# A helical minibinder for the 3-isopropylmalate dehydratase small subunit

The binder covered a largely hydrophobic surface of the 3-isopropylmalate dehydratase small subunit, formed by helices and loops near the end of the chain and bordered by charged and polar side chains. All complexes described here were modeled, and the binding outcomes are predictions drawn from them, not measurements.

Target sequence: MARVWRFEDDVNTDLIIPARYNQTTDSRELAQAVFCEARPEFASAVQPGDIIVAGENFGCGSSREHAAIAIKAAGVSAVIAKSFARIFHRNAVNIGLAVLECAEPIDHIFDGDEVEFSLERGEFRKLSTSEVVVTLPLPEFLQKVIRAGGIVPFLREHDVSELIA

Starting binder, 69 residues: SLYDRLKAQKDKDEKKTLDVAREIVRLLKEGKLEDPKDAKKMSDKLLDKWEPYLASRGAFEAEKRRLNQ

Computed backbone of the complex, before any changes:
């Protein structure tokens, strides 16, 4: 069971993690600072397995990896958005943060909604209504990369040919 | 033919991707990716090849499916 943290369009890297944390290398410190100006309650209230649901251009702005690191370190299972900035998407895949593009309408998904999320099926179900939102499916090999914790962890334990399958 | 061109592009992108992935595996075995900055640099290099491969594979598979209808 997971809680939805709802955001809208153009959630940029400064909203995710303020630039003053650019010199921070400690993922625990980044997790405590995630959304600290935009949603100050987020870091203390988020539970492992919660999901973010957002609109267009999630992760826009600067290219810094701290945004994806902060979100994953906070325990977020996935970010589901209408679209992602390319470099944020890459940073997320590099560290095994699930980023799922959703073409279906999300205007019936509200902040605080309780859902069941499945990476394998690429979907979440709103518990109050049983409505299912389906994302664009991640290929199985990308799911393996995410479960391994990123590209390099994946290659420690998997044959390179799995990237091609 | 379109099929031949898409297959050739997919094969080229696949080779580039596998070459970088094999380099990463070699560096891992040599203990040369323990610094997170080095690991990120190599992971970004792989994604530079892998993302075009996913696109060219998708285009090739779509054409293959269209021809088999």
């Amino acid at each position: 069971m997971a809680r939805v943290w709802r955001f809208e369009d153009d959630v940029n890297t400064d909203l995710i993690i303020p630039a003053r944390y650019n010199q921070t290398t400690d993922s625990r410190e980044l997790a405590q600072a995630v959304f600290c100006e935009a949603r100050p309650e987020f870091a203390s209230a988020v539970q492992p397995g919660d999901i973010i649901v957002a609109g267009e251009n999630f992760g826009c702005g600067s290219s810094r990896e701290h945004a994806a690191i902060a979100i994953k370190a906070a325990g977020v299972s996935a970010v589901i958005a209408k679209s992602f900035a390319r470099i944020f998407h890459r940073n997320a895949v590099n560290i095994g943060l699930a980023v799922l593009e959703c073409a279906e309408p999300i205007d019936h998904i509200f902040d605080g909604d309780e859902v069941e999320f499945s990476l394998e099926r690429g979907e979440f179900r709103k518990l109050s209504t049983s409505e299912v939102v389906v994302t664009l499916p991640l290929p199985e090999f990308l799911q393996k990369v995410i479960r391994a914790g990123g590209i390099v962890p994946f290659l420690r334990e998997h044959d390179v040919s799995e990237l091609i399958a | 033919s379109l099929y031949d061109r898409l297959k050739a592009q997919k094969d080229k992108d696949e080779k580039k991707t596998l070459d970088v992935a094999r380099e990463i595996v070699r560096l891992l075995k040599e203990g040369k990716l323990e610094d997170p900055k080095d690991a990120k640099k190599m992971s970004d290099k792989l994604l530079d090849k892998w993302e075009p491969y996913l696109a060219s594979r998708g285009a090739f598979e779509a054409e293959k499916r269209r021809l088999n209808q």

Binder helix 1 lay along target V152, L155, R156, V160 and I164. Helix 2 reached target F141, L142, I151 and L163, as well as the polar border of E65, R86, R90 and N94. Each variant carried mutations in the binder and was compared with the parent sequence, meaning the best design up to that point.

## Helix 2 at the polar border and hydrophobic patch

K40→R with W50→H left predicted affinity about unchanged. R40 preserved the lysine's salt bridge to target E65. The smaller H50 still touched target F141 and L163 and hydrogen-bonded to the L163 backbone, but lacked the tryptophan's reach to L142 and I151. Binder R22 also lost target V160. The separate effects of the mutations were unknown, and neither was kept.

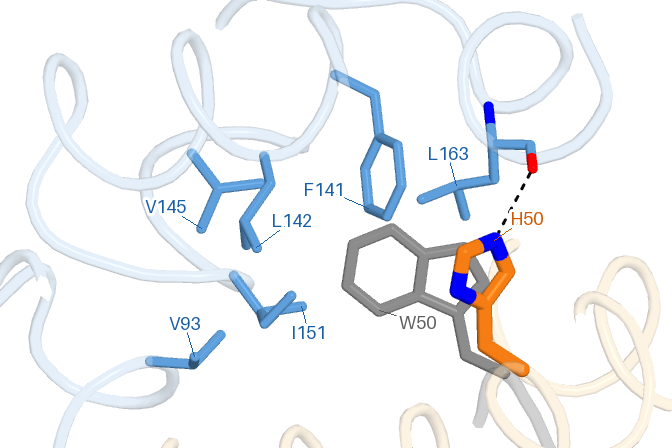
W50→H near target F141, L142, I151 and L163, with the old side chain gray, the new one orange and target residues blue. The close-ups each come from a single predicted structure, whose polar contacts are dashed; the text goes by what most predictions agree on, which may be fewer bonds.

## Helix 1 against the target's hydrophobic face

L28→W was disfavored by the calculation. Leucine had rested against target V152, L155 and R156, whereas tryptophan reached only R156. The broad, rigid ring apparently could not settle where the branched side chain had fitted.

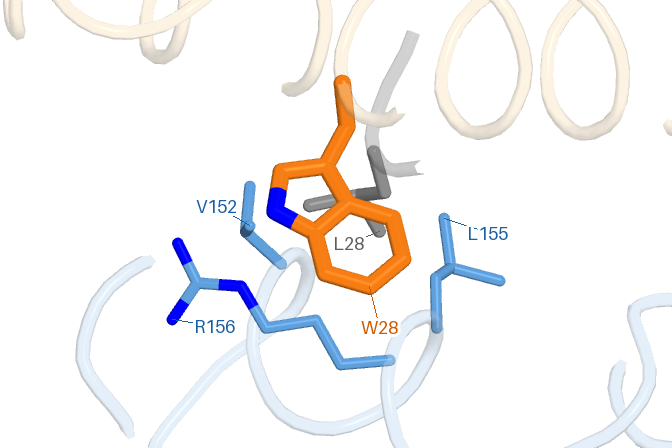
L28→W with target V152, L155 and R156.

A21→S underperformed in silico. Serine still touched target V160, as alanine had, but binder L46 lost its contact with target L163. A hydroxyl in these nonpolar surroundings may give up water without finding a replacement partner.

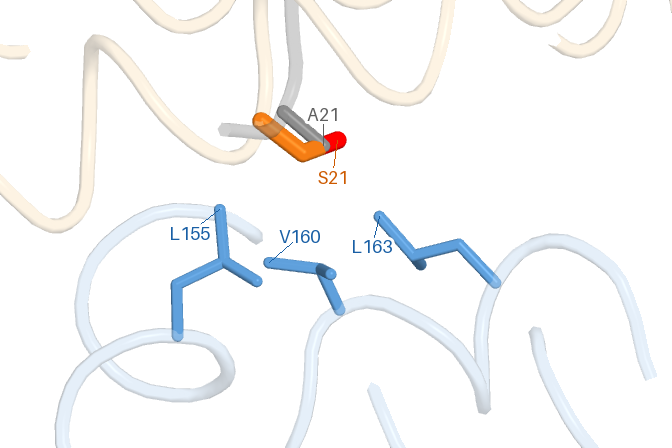
A21→S with target L155, V160 and L163.

The pair A21→W and A39→M was expected to reduce affinity sharply. Binder A21 had sat against target V160, while A39 on helix 2 only grazed target V152. With both enlarged, no reliable binding arrangement emerged. Crowding was a plausible cause, though it could not be assigned to either mutation alone.

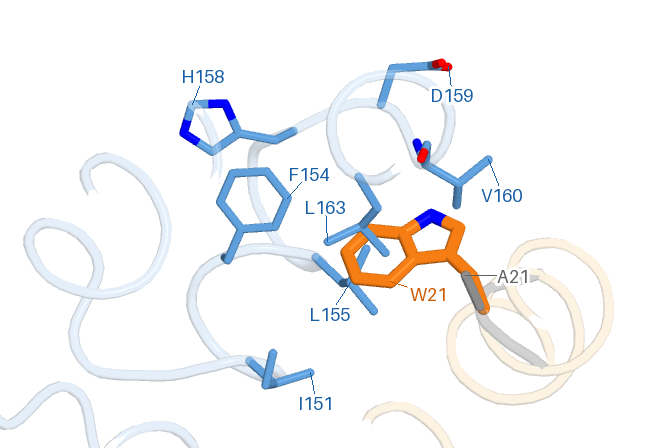
A21→W, overlaid on the parent's pose, among target I151, F154, L155, V160 and L163.

## The loop at target P139

A8→K combined with L54→E was favored by the calculation. Position 8, on helix 1, had no consistent target contact as either residue. On helix 2, L54 had leaned on target F141, whereas E54 lay against P139. Binder W50 also gained P139 while losing target I151 and its hydrogen bond to the L163 backbone, and binder S43 lost its hydrogen bond to target N94.

Glutamate can pack through its methylene groups while leaving its charge in water, which may suit this edge of the site. The contacts did not clearly explain the gain, however, and the credit could not be divided. Both mutations entered the parent sequence.

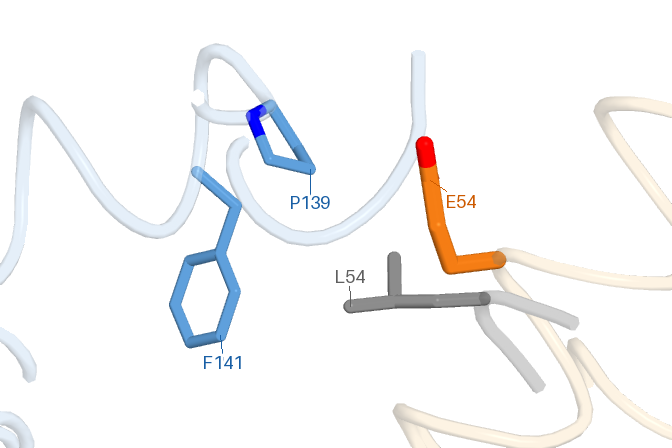
L54→E with target P139 and F141.

## Side chains facing target V160 and L163

A21→Y underperformed by a wide margin in silico. Alanine's contact with target V160 gave way to a complex that could not be modeled with confidence. As a single mutation, it suggested that position 21 had too little room for an aromatic ring.

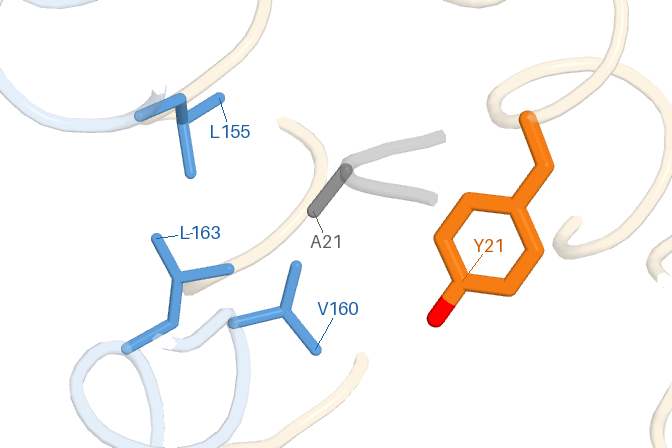
A21→Y, superimposed on the parent's pose, with target L155, V160 and L163.

The calculation strongly disfavored L46→M. This helix 2 leucine had nestled against target L163, and with methionine the binder found no dependable placement. Both residues are hydrophobic, so leucine's branched shape may have mattered, but the uncertain model offered no contacts to explain so large an effect.

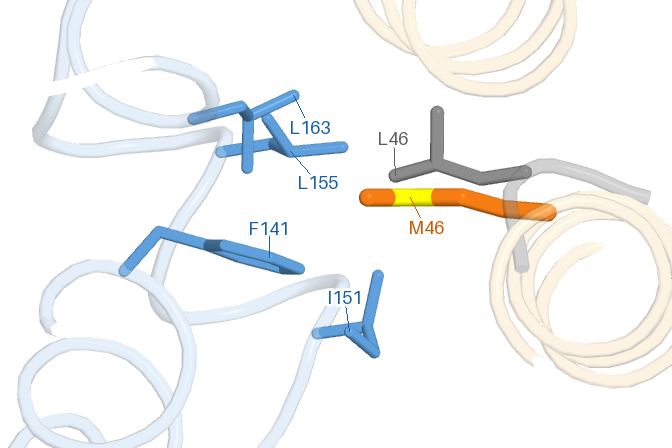
L46→M with target F141, I151, L155 and L163.

## Helix 2 beside target P139 and F141

E54→M was expected to reduce affinity. Methionine touched target P139 just as glutamate had, so the contacts did not account for the difference. The carboxylate may have contributed through solvation or longer-range electrostatics. The parent sequence retained E54.

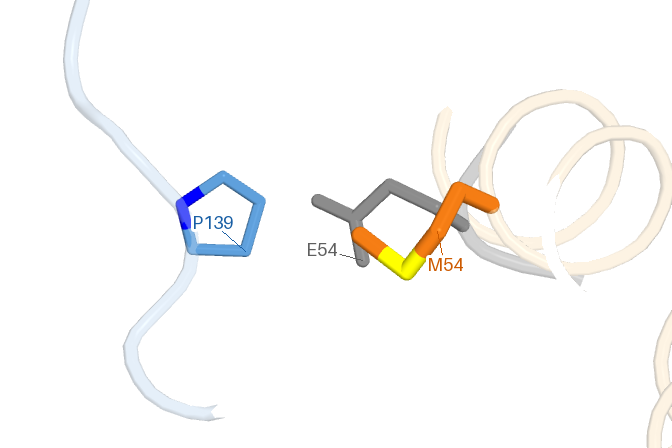
E54→M beside target P139.

W50→F was heavily disfavored in silico. Tryptophan had spanned target P139, F141 and L142, while phenylalanine met only F141. Lost coverage was a likely factor, but size could not be the whole story, since histidine had been tolerated alongside K40→R in the earlier parent. Histidine and tryptophan both have a ring NH able to bond to the target's L163 backbone, which phenylalanine lacks, although W50 was not making that bond in this parent.

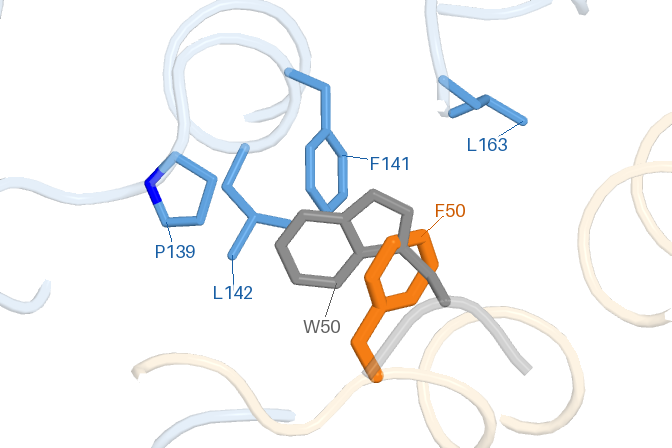
W50→F with target P139, F141, L142 and L163.

## The rim of the interface

Together, L28→F and E54→L were expected to reduce affinity greatly. Like tryptophan before it, F28 held only target R156 and gave up V152 and L155. L54 moved from target P139 back to F141. Binder W50 likewise left P139 and recovered target I151 and the L163 backbone bond, while binder S43 exchanged its contact with I151 for a hydrogen bond to target N94. Either mutation could have driven the decline, and the restored hydrogen bonds did not offset it.

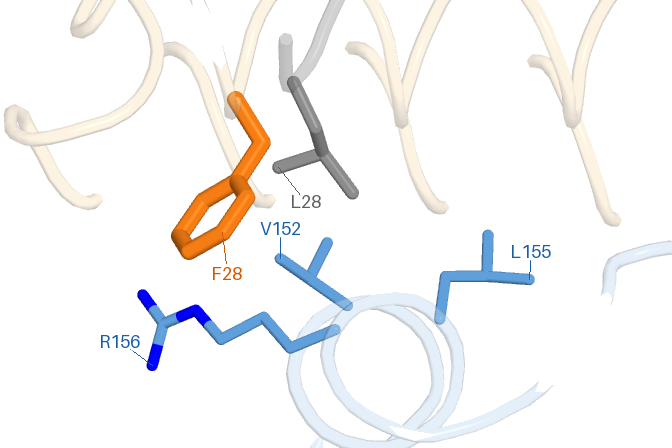
L28→F with target V152, L155 and R156.

D48→E with E51→D fared far worse than the parent sequence in the calculation. On helix 2, D48 had formed a salt bridge with target R90, and E51 with both R86 and R90. After the swap, E48 merely brushed R90 and D51 scarcely reached R86.

The binder also shifted. Its Y53 and E54 lost target I164 and P139, respectively, while its S43, L46 and P52 picked up target N94, I151 and H89. Net charge was unchanged, so the loss probably reflected side-chain reach and the altered pose.

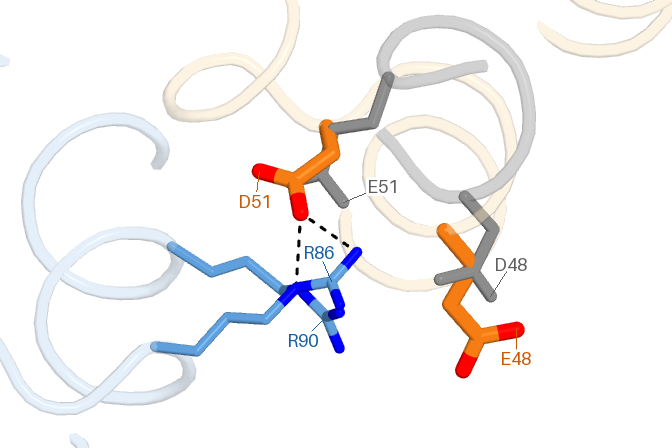
D48→E and E51→D with target R86 and R90.

L28→W, now made in the parent sequence containing K8 and E54, was strongly disfavored. Leucine had contacted target V152, L155 and R156, but this variant yielded no trustworthy pose. The result again suggested a poor fit for large rings at position 28.

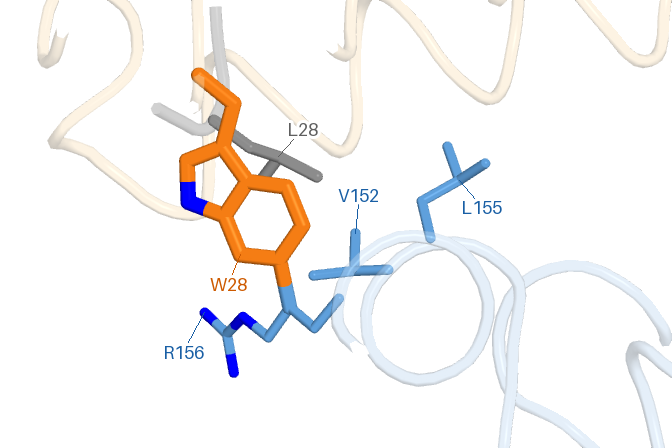
L28→W in the K8/E54 background, with target V152, L155 and R156.

E51→Y performed about as well as the parent sequence in silico. Tyrosine surrendered the salt bridges to target R86 and R90 and lay against L142. Binder A21 gained target L163, and binder K40 and S43 formed hydrogen bonds to target N91 and N94, while binder R22 and L28 lost target V160 and L155. The new interactions may have balanced the losses, indicating that E51's salt bridges were replaceable. The mutation was not carried forward.

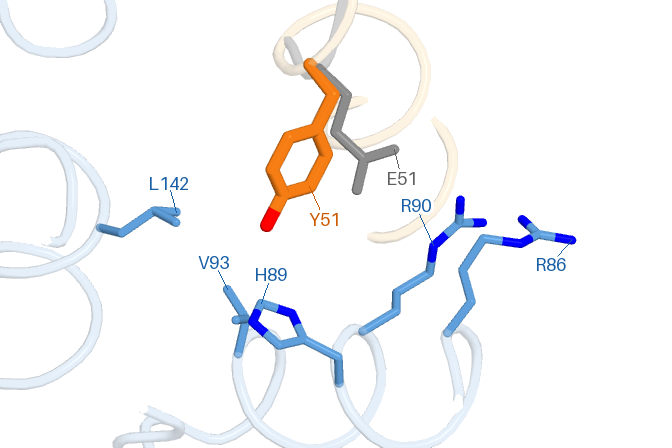
E51→Y among target R86, H89, R90, V93 and L142.

A large drop in affinity was predicted for E54→K. Glutamate had rested on target P139, but lysine made no lasting contact, although binder W50 regained its hydrogen bond to the target's L163 backbone. With methionine also having underperformed, this suggested a preference for negative charge at position 54, despite the absence of a salt bridge to the target.

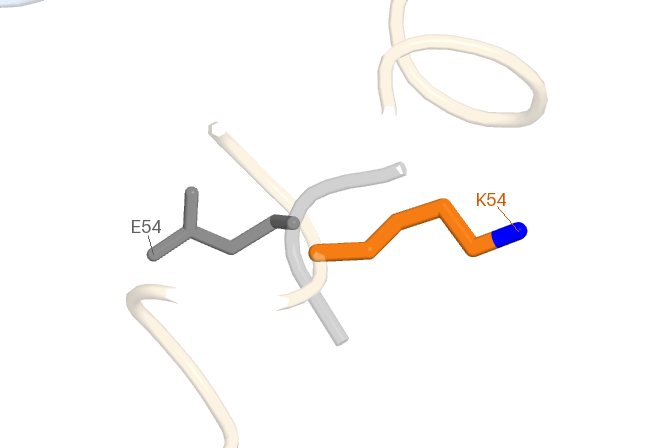
E54→K, with the parent overlaid on the variant's pose and no target residue near enough to be drawn.

## The middle of helix 1

The calculation was essentially indifferent to R22→K. Both side chains touched target V160, presumably through their aliphatic stems, and both carried a positive charge. Arginine stayed in the parent sequence.

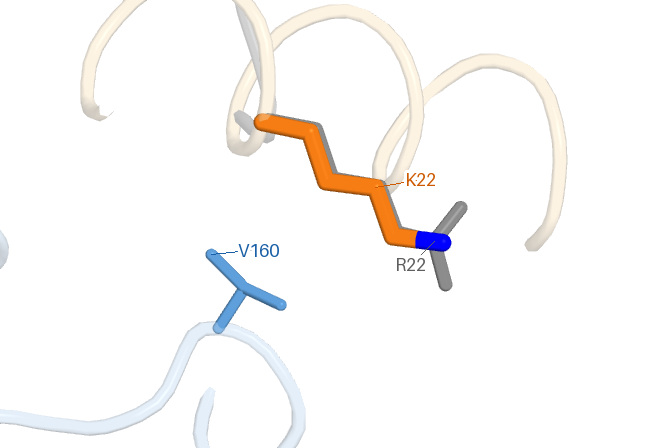
R22→K beside target V160.

A21→S, repeated in the current parent sequence, underperformed severely in silico. Serine again kept the contact with target V160, and this time binder E54 lost target P139. That change alone hardly explained the size of the penalty, but both serine variants were consistent with a site unsuited to a polar group.

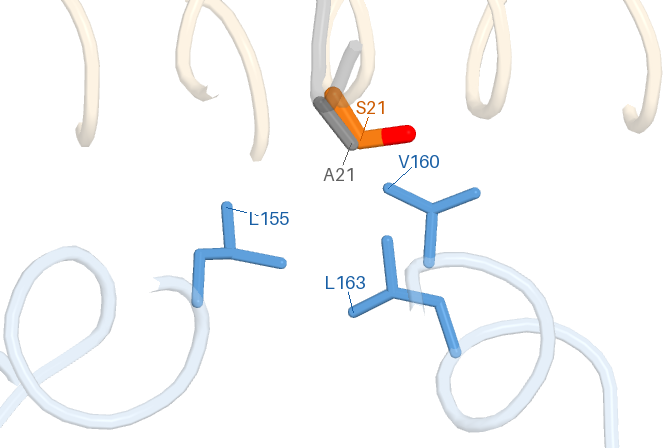
A21→S in the K8/E54 background, with target L155, V160 and L163.

I24→F was expected to enhance affinity. Isoleucine had touched only target L155, whereas phenylalanine extended across I151, V152 and L155. Hydrogen bonds returned between binder S43 and target N94 and between binder W50 and the target's L163 backbone. Binder R22 and L28 lost target V160 and R156, respectively, and binder D44 lost its hydrogen bond to N94. The ring probably filled hydrophobic space that isoleucine had left open, and the mutation was kept.

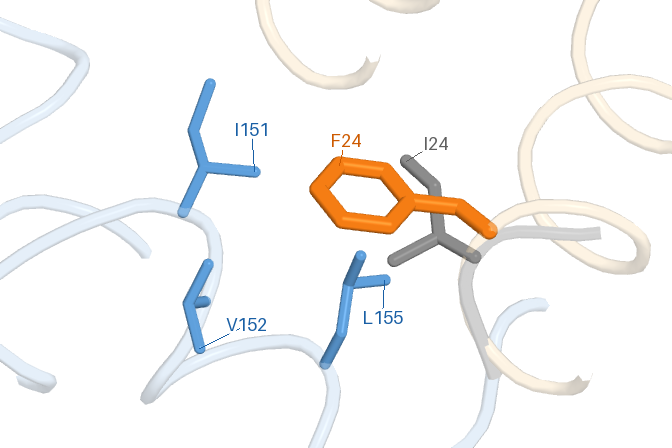
I24→F with target I151, V152 and L155.

## The whole interface

The best design overall carried A8→K, I24→F and L54→E. It far outperformed the starting binder in silico, and its interface was modeled with confidence.

Final sequence: SLYDRLKKQKDKDEKKTLDVAREFVRLLKEGKLEDPKDAKKMSDKLLDKWEPYEASRGAFEAEKRRLNQ

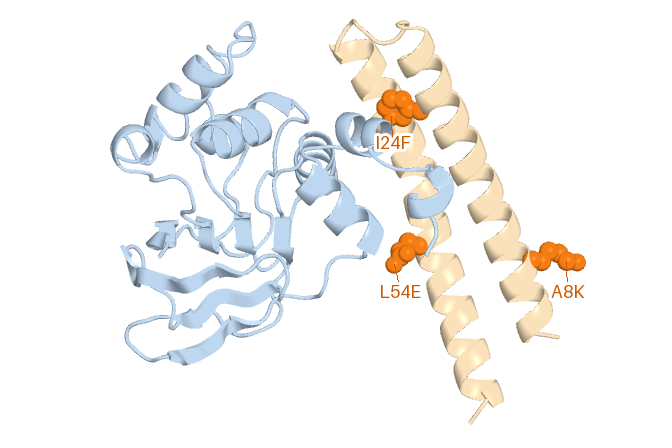
The final complex, with the target pale blue, the binder pale orange and side chains that differ from the start shown as orange spheres.

## What this target wants from a binder

The predictions favor hydrophobic side chains closely matched to the space available. On helix 1, that means small, nonpolar A21 against target V160, aromatic F24 across target I151, V152 and L155, and branched L28 against target V152 and L155. On helix 2, they favor L46 against target L163 and W50 across target P139, F141 and L142, with a hydrogen bond to the L163 backbone.

At the edges, the predictions favor E54 beside target P139 and support keeping D48 paired with target R90. Position 51 accepted either glutamate facing the target's arginines or tyrosine against target L142, and position 22 accepted arginine or lysine. The contribution of K8 was never isolated.

The calculations argue against serine or large rings at binder position 21, aromatics at 28, methionine at 46, phenylalanine at 50, methionine or lysine at 54, and exchanging the acids at 48 and 51.